# Substitutions in a minibinder against a YCII-related domain-containing protein

Target, a YCII-related domain-containing protein: MATEQYFIIVPDLPSAPRLAVRPKHFAKISQESPTSLPRTLFGGAYLSSQPTPEATSTPEKWPFAGSSLVLELPAGSGEGAVKEWLKNDPYSTGGVWDWENARIFKFKAGVSNVKELSTGGAAAVATASGDGETEA

Starting minibinder: SLADLTEAELARLYGEIFYPMMEAEFESIREDVRAKGGTPEAIAEGRERIAEFADEFDDIYQALLRERRAAQ

Computed backbone of the complex, before any changes:
Amino acid sequence: MATEQYFIIVPDLPSAPRLAVRPKHFAKISQESPTSLPRTLFGGAYLSSQPTPEATSTPEKWPFAGSSLVLELPAGSGEGAVKEWLKNDPYSTGGVWDWENARIFKFKAGVSNVKELSTGGAAAVATASGDGETEA
Amino acid sequence: SLADLTEAELARLYGEIFYPMMEAEFESIREDVRAKGGTPEAIAEGRERIAEFADEFDDIYQALLRERRAAQ
């Protein structure tokens, strides 16, 4: 099947309730099929600064600034389908994502060396042996 | 006091206080799926448990928001 990819950067709204909404966001991601389209190829939170070594034990206090992700969709879907898919996410409906300042780029994946993270979405639950986590 | 918090402050405090509990619950669910061999049935059960926890977590959060508004 022919597909197309999009890279998305979506900032958090000022005072976004990211952590309070995160369980709903994670639950939605955990329901996504890793083999159906649309699907998330990569995702995570981006930070306004790197945490200090001392902060590694308190990730709830990290300076989260937004989400970044790569979506794959059927060829011909277009950016409108990307927005529609993401606007139904709990981070959209729960007031976390700033769509006025989001960026959506047509994308061609080149290299991926992402290691497994400590938590994850549907892919992490589905593999049980632990491929990466999505915070996005 | 809830009356002294903005909605943004309440969201921040709730998320920060309960983040470790959320992470522990999700990790416990993943461990159970792994222990059951990662079968399609175990994964479906794990996803359902994640959704149930997320609904309960959100219910408490929404109740706190309502209680705060009532104390205003």
């Amino acid at each position: 099947m022919a597909t197309e990819q999009y890279f998305i950067i979506v900032p958090d709204l000022p005072s976004a309730p990211r952590l309070a909404v995160r369980p709903k966001h994670f639950a939605k991601i955990s329901q996504e099929s890793p083999t159906s389209l649309p699907r998330t190829l990569f995702g995570g939170a981006y930070l306004s600064s790197q945490p200090t070594p001392e902060a590694t034990s308190t990730p709830e206090k990290w300076p989260f600034a937004g989400s970044s992700l790569v979506l794959e969709l059927p060829a011909g879907s277009g950016e409108g389908a990307v927005k529609e898919w993401l606007k139904n996410d709990p981070y959209s409906t729960g007031g976390v994502w700033d769509w006025e300042n989001a960026r959506i780029f047509k994308f061609k994946a080149g290299v991926s060396n992402v290691k497994e993270l400590s938590t994850g979405g549907a892919a992490a639950v589905a593999t049980a042996s632990g491929d990466g986590e999505t915070e996005a | 006091s809830l009356a002294d918090l903005t909605e943004a402050e309440l969201a921040r405090l709730y998320g920060e206080i309960f983040y470790p509990m959320m992470e522990a619950e999700f990790e416990s669910i993943r461990e159970d799926v792994r222990a059951k061999g990662g079968t399609p049935e175990a994964i479906a059960e794990g996803r359902e448990r994640i959704a149930e926890f997320a609904d309960e977590f959100d219910d408490i959060y929404q109740a706190l928001l309502r209680e705060r508004r009532a104390a205003q």

Every structure here was modelled, and every statement about binding is a prediction drawn from those models rather than a measurement.

## Design 1: Y61W

The Y61W variant, modelled with the target, appeared to be a far weaker binder than its parent, the starting design. Y61, on helix 2, had rested against target A20, whereas the tryptophan variant could not be placed reliably. The larger indole may not have fitted that surface.

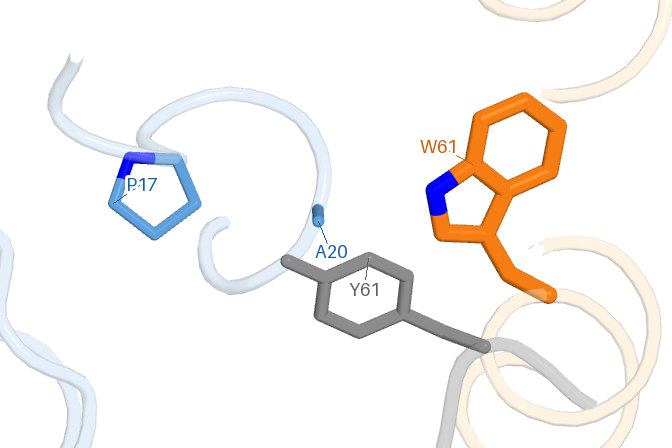
Y61W near target P17 and A20, with the old side chain in gray, the new one in orange and target residues in blue. Here and below, any dashes link polar atoms that lie close in one sampled model; the text goes by what most predictions agree on, which may be fewer bonds.

## Design 2: E16A/R34Y/R47E

Once E16A/R34Y/R47E was introduced, the predicted interaction weakened sharply. On helix 1, E16 had lain against target E60, and R34 against target A128. R47, on helix 2, had packed against and hydrogen-bonded with target S30 and Q31. No trustworthy complex emerged, so the charge reversal at 47 could not be separated from the other changes.

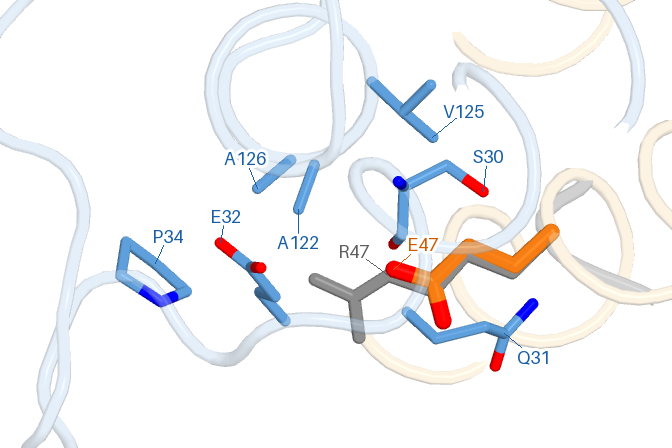
R47E, superposed on the parent's pose, with target S30, Q31, E32, P34, A122, V125 and A126.

## Design 3: A11G

With A11G, predicted binding rose. A11, on helix 1, had packed against target P17, while glycine only grazed target P17 and A20. Elsewhere, binder Y14 gained contact with target A20 and binder F53 with target P23, although binder I50 left target S30. Removing the methyl group may have let the helices settle more favorably onto the target. This design became the parent.

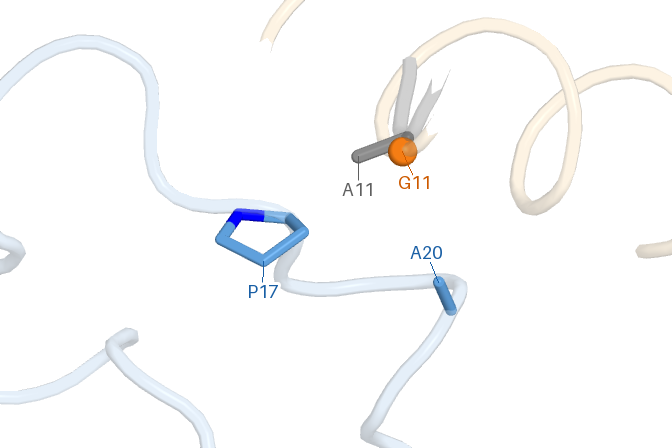
A11G beside target P17 and A20.

## Design 4: Y14I

For Y14I, the prediction was essentially no change in binding. The helix 1 tyrosine had leaned on target A20, which isoleucine scarcely reached, and binder M22 lost its packing against target R22. Neither contact seemed essential, and the parent was kept.

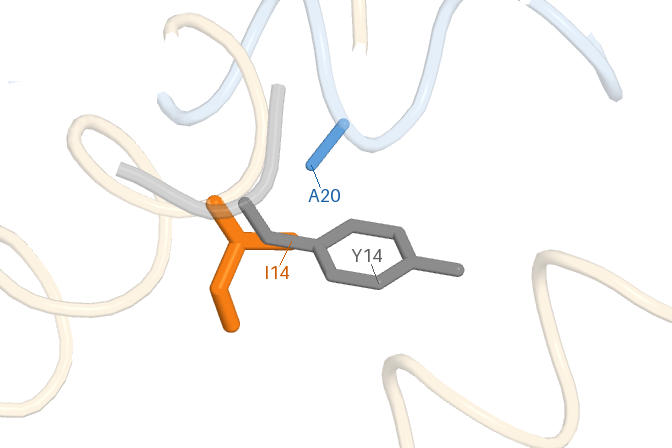
Y14I beside target A20.

## Design 5: M22Q

Modelled in the complex, the M22Q variant looked a much weaker binder than the parent. M22, on helix 1, had packed against target R22 and P23. Glutamine exchanged a hydrophobic thioether for a polar amide, but the variant had no dependable pose, so the contacts could not establish what caused the loss.

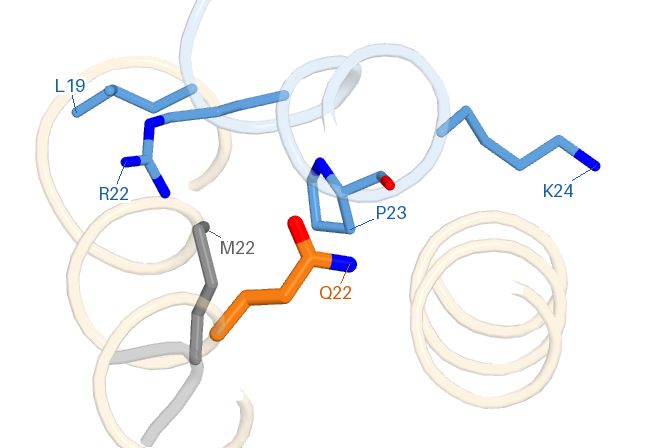
M22Q, superposed on the parent's pose, with target L19, R22, P23 and K24.

## Design 6: E27R

After E27R, the predicted interaction persisted about as before. Neither side chain at this helix 1 position made lasting contact with the target, which probably explains why reversing the charge was tolerated. Binder F53 came off target P23 at no evident cost. The parent was unchanged.

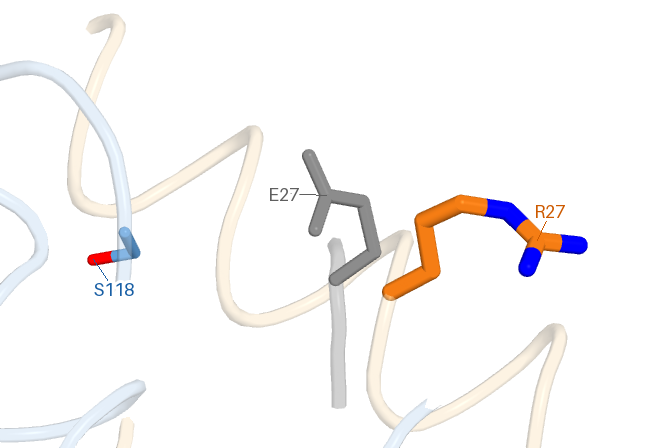
E27R with target S118.

## Design 7: F26G

Given F26G, computed binding dropped steeply. The binder's ring, on helix 1, had packed against target P23 and the target's own F26, and glycine held neither. Three other binder contacts went too: M22 with target R22, F53 with target P23, and F57 with target A20. The phenylalanine probably supported a whole hydrophobic cluster, and glycine may also have loosened the helix.

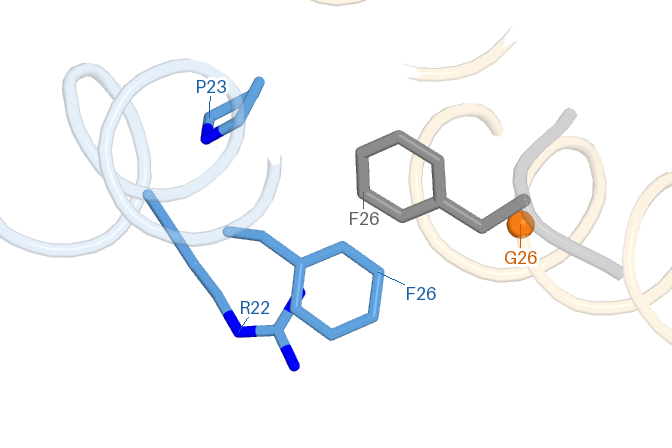
Binder F26G facing target R22, P23 and F26.

## Design 8: E16I/E48R/D55K

The prediction for E16I/E48R/D55K was greatly reduced binding. In the parent, E16 had only brushed target L19, E60 and K61, and E48 had skimmed target Q31, but D55 on helix 2 had formed a salt bridge with target K24. Setting one lysine opposite another was a plausible liability, though the variant could not be positioned with confidence and no substitution was isolated.

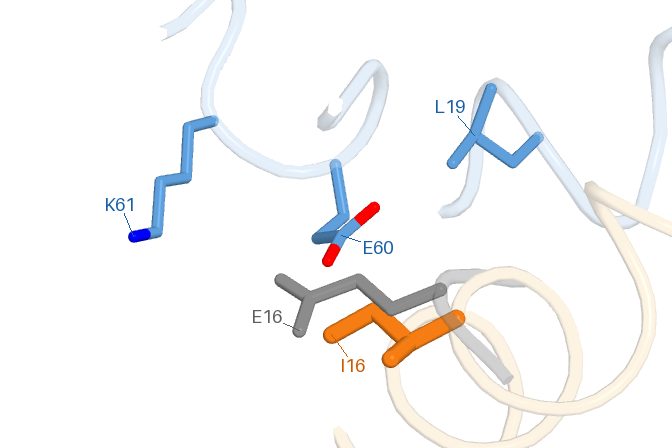
E16I near target L19, E60 and K61.

## Design 9: F57M

The modelled F57M variant seemed a far weaker binder. F57, on helix 2, had covered target A20 and P23. Methionine made no persistent contact, and binder F53 also lost target P23. Hydrophobicity alone was apparently insufficient, perhaps because a flat, rigid ring suits a shallow alanine and proline surface better than a flexible chain does.

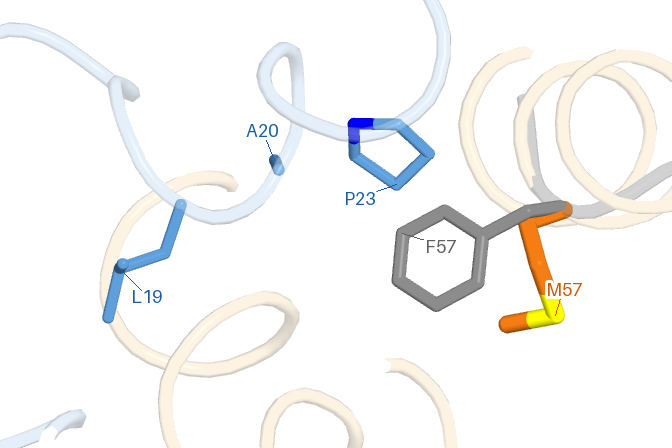
F57M near target L19, A20 and P23.

## Design 10: I50M

With I50M in place, the computed interaction weakened greatly. I50, on helix 2, had contacted target F26, A27 and V125, and methionine kept only the last. Binder Y19 gained a hydrogen bond to target R22, but binder E23 lost its salt bridge to that arginine, and binder F53 left target P23. The compact, branched isoleucine probably filled this site better.

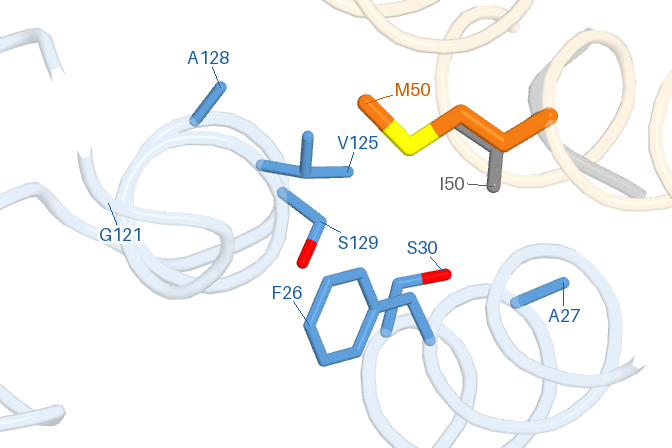
I50M among target F26, A27, S30, G121, V125, A128 and S129.

## Design 11: G11Y/G15A/E16Y

Predicted binding fell a long way with G11Y/G15A/E16Y. All three helix 1 positions had touched the target only lightly: G11 at target P17 and A20, G15 at target L19 and A20, and E16 at target L19, E60 and K61. The variant found no convincing placement. The combined bulk may have prevented the helix from approaching closely.

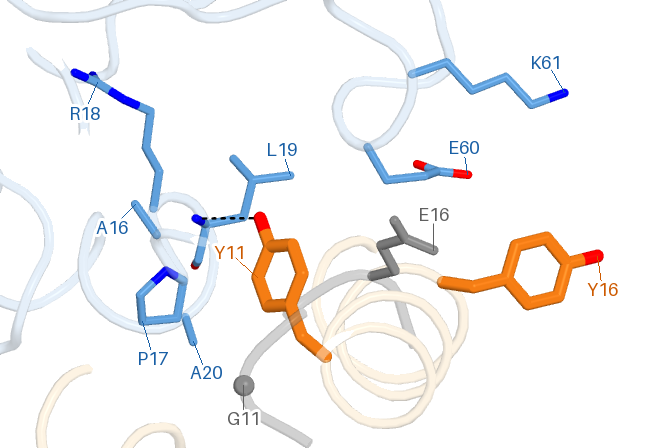
G11Y and E16Y with target A16 through A20, E60 and K61.

## Design 12: Y61Q

Y61Q was predicted to reduce binding severely. The tyrosine had packed against target A20, and with glutamine the binder's position became uncertain. Since both a larger aromatic and a smaller amide had fared badly, the site seemed to prefer a ring of about tyrosine's size.

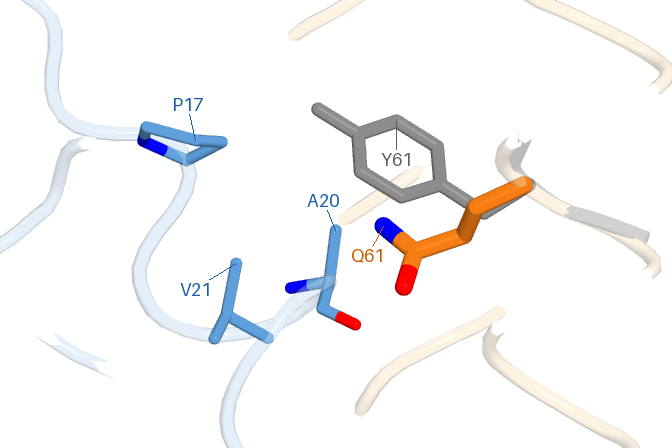
Y61Q, superposed on the parent's pose, with target P17, A20 and V21.

## Design 13: M22Q/E27R/G38L

The M22Q/E27R/G38L variant, modelled with the target, appeared to be a stronger binder. Where M22 had simply packed against target R22 and P23, Q22 kept the proline contact and hydrogen-bonded to target R22 and the backbone of target L19. An amide suits such a site because it can both donate and accept hydrogen bonds. Neither binder R27 nor L38, in the binder's loop, made steady target contact, and nor had the residues they replaced.

Alone, M22Q had been very damaging and E27R neutral, while G38L had not been tried. The effect of glutamine therefore seemed to depend on one or both companions, in a way the contacts did not explain. All three were carried forward with A11G as the new parent.

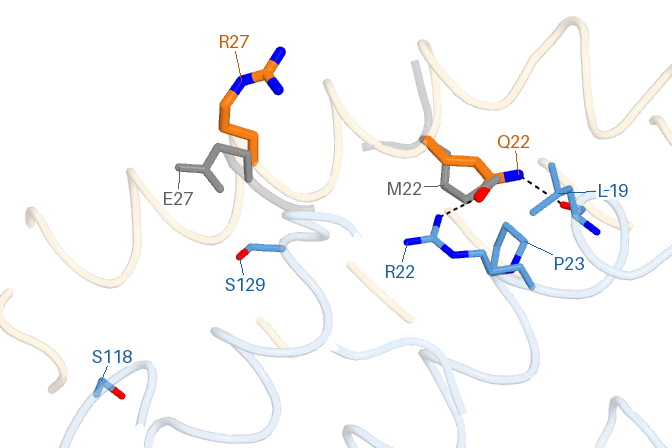
M22Q and E27R with target L19, R22, P23, S118 and S129.

## Design 14: E16S

Once E16S was introduced, the predicted interaction weakened. In the new parent, E16 had formed a salt bridge with target K61, whereas the short, neutral serine merely grazed target L19 and E60. Binder V33 also lost contact with target V125. The missing charge pair was a likely contributor.

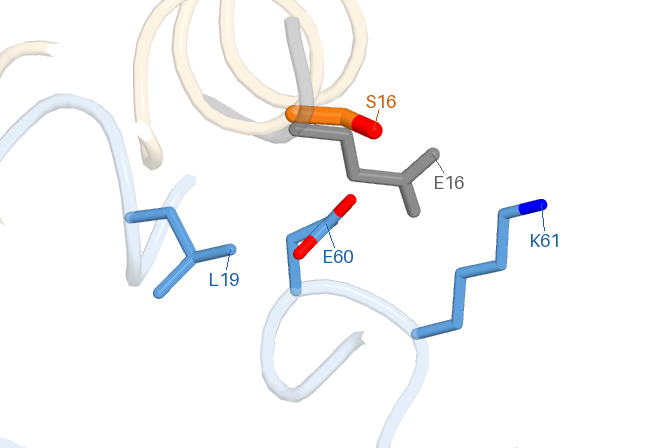
E16S near target L19, E60 and K61.

## Design 15: E16G/Q22K/I43M

Given E16G/Q22K/I43M, expected binding dropped sharply. The substitutions removed the acid paired with target K61, the amide bonded to target L19 and R22, and the helix 2 isoleucine resting on target A122. Lysine might also have been repelled by target R22, but without a reliable complex the loss could not be apportioned.

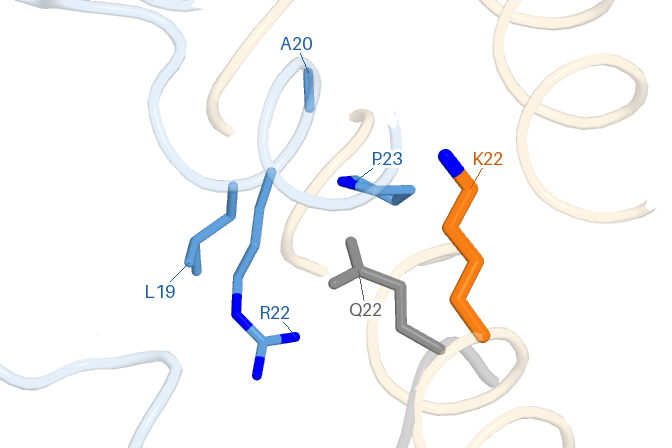
Q22K, superposed on the parent's pose, with target L19, A20, R22 and P23.

## Design 16: D55Q

For D55Q, the prediction was little effect on binding. The aspartate's salt bridge with target K24 became a hydrogen bond from glutamine to the same lysine. A neutral polar partner apparently sufficed here, but it offered no clear advantage and D55 was retained.

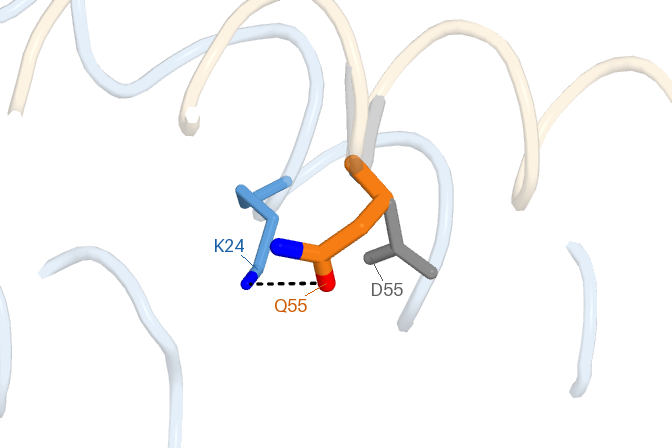
D55Q beside target K24.

## Design 17: Q22H

In the model, the Q22H variant looked a far weaker binder. Q22 had hydrogen-bonded to target L19 and R22 while lying against target P23, and the histidine variant had no well-defined binding mode. Although histidine can also donate and accept hydrogen bonds, its rigid ring may not have matched glutamine's reach and geometry.

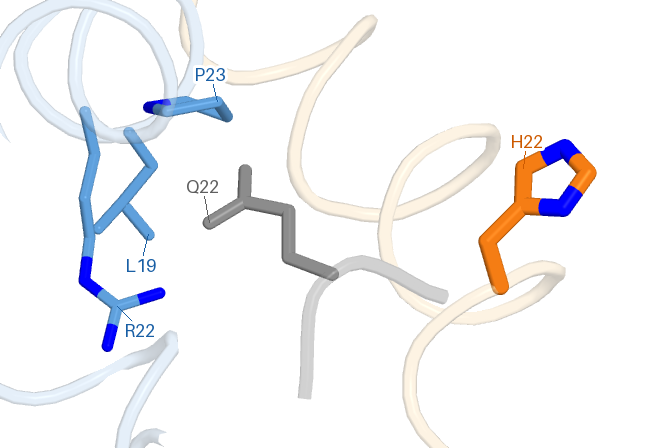
Q22H, superposed on the parent's pose, with target L19, R22 and P23.

## Design 18: E16D/D55P/D58G

After E16D/D55P/D58G, the computed interaction became much weaker. Binder E16 had paired with target K61, while binder D55 and D58 had both engaged target K24. The variant's placement was unreliable. Aspartate has a shorter reach than glutamate, and proline and glycine could have disrupted helix 2, but their separate effects were unresolved.

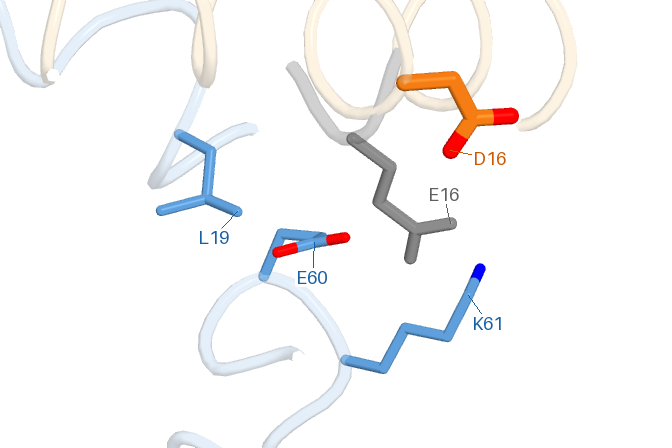
E16D, superposed on the parent's pose, with target L19, E60 and K61.

## Design 19: R68H

With R68H, predicted binding stayed roughly level. Neither residue, near the end of helix 2, engaged the target consistently, and a new contact between binder A8 and target S15 brought no evident benefit. The substitution was not kept.

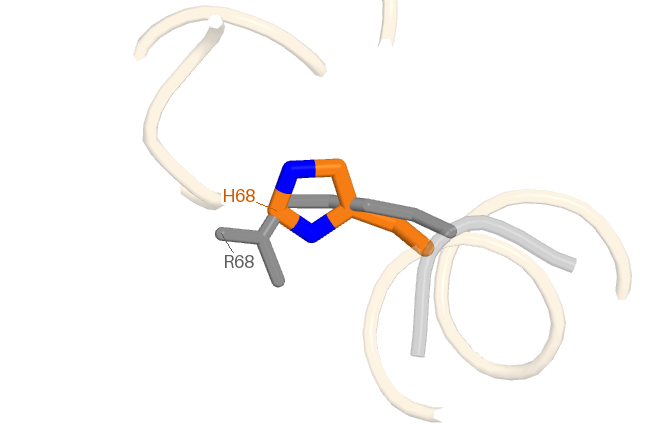
R68H, with no target residue near enough to be drawn.

## The best design and what the target favors

The best was design 13, which carried A11G/M22Q/E27R/G38L. It had a confidently modelled interface and was predicted to bind far better than the starting minibinder.

Final sequence: SLADLTEAELGRLYGEIFYPMQEAEFRSIREDVRAKGLTPEAIAEGRERIAEFADEFDDIYQALLRERRAAQ

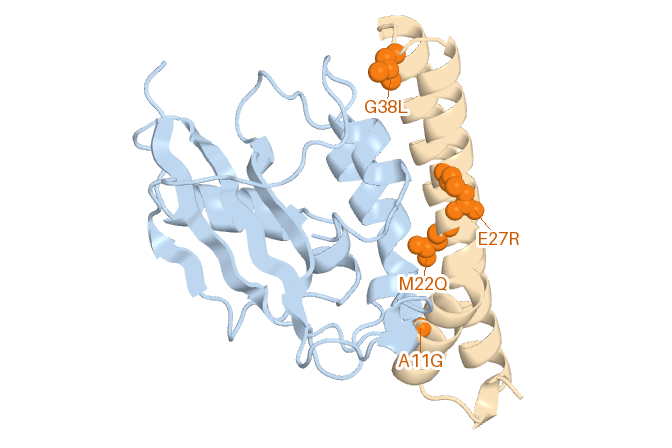
The final complex, with the target in pale blue, the binder in pale orange and the A11G/M22Q/E27R/G38L side chains as orange spheres.

The predictions favored closely fitted hydrophobic packing along the target helix bearing A20, P23, F26 and A27. On the binder, that meant phenylalanines at 26 and 57, a branched isoleucine at 50 and tyrosine at 61. Binder Y19 also packed against target L19, R22, P59 and E60, though it was never varied. Glycine was preferred to alanine at binder position 11, facing target P17.

Around this core, the models favored polar partners for the target's basic residues: glutamate at binder 16 for target K61, and aspartate or glutamine at binder 55 for target K24. Target R22 was met by binder E23, which went untested, and by Q22, which was favored only alongside R27 and L38.

The predictions argued against removing or reshaping the core rings, using flexible methionine at binder 50 or 57, and placing serine at 16 or histidine at 22. Bulk at 11 and 15, like charges opposite the target's basic residues, and helix breakers at 55 and 58 also looked unfavorable, although that evidence came only from combined substitutions.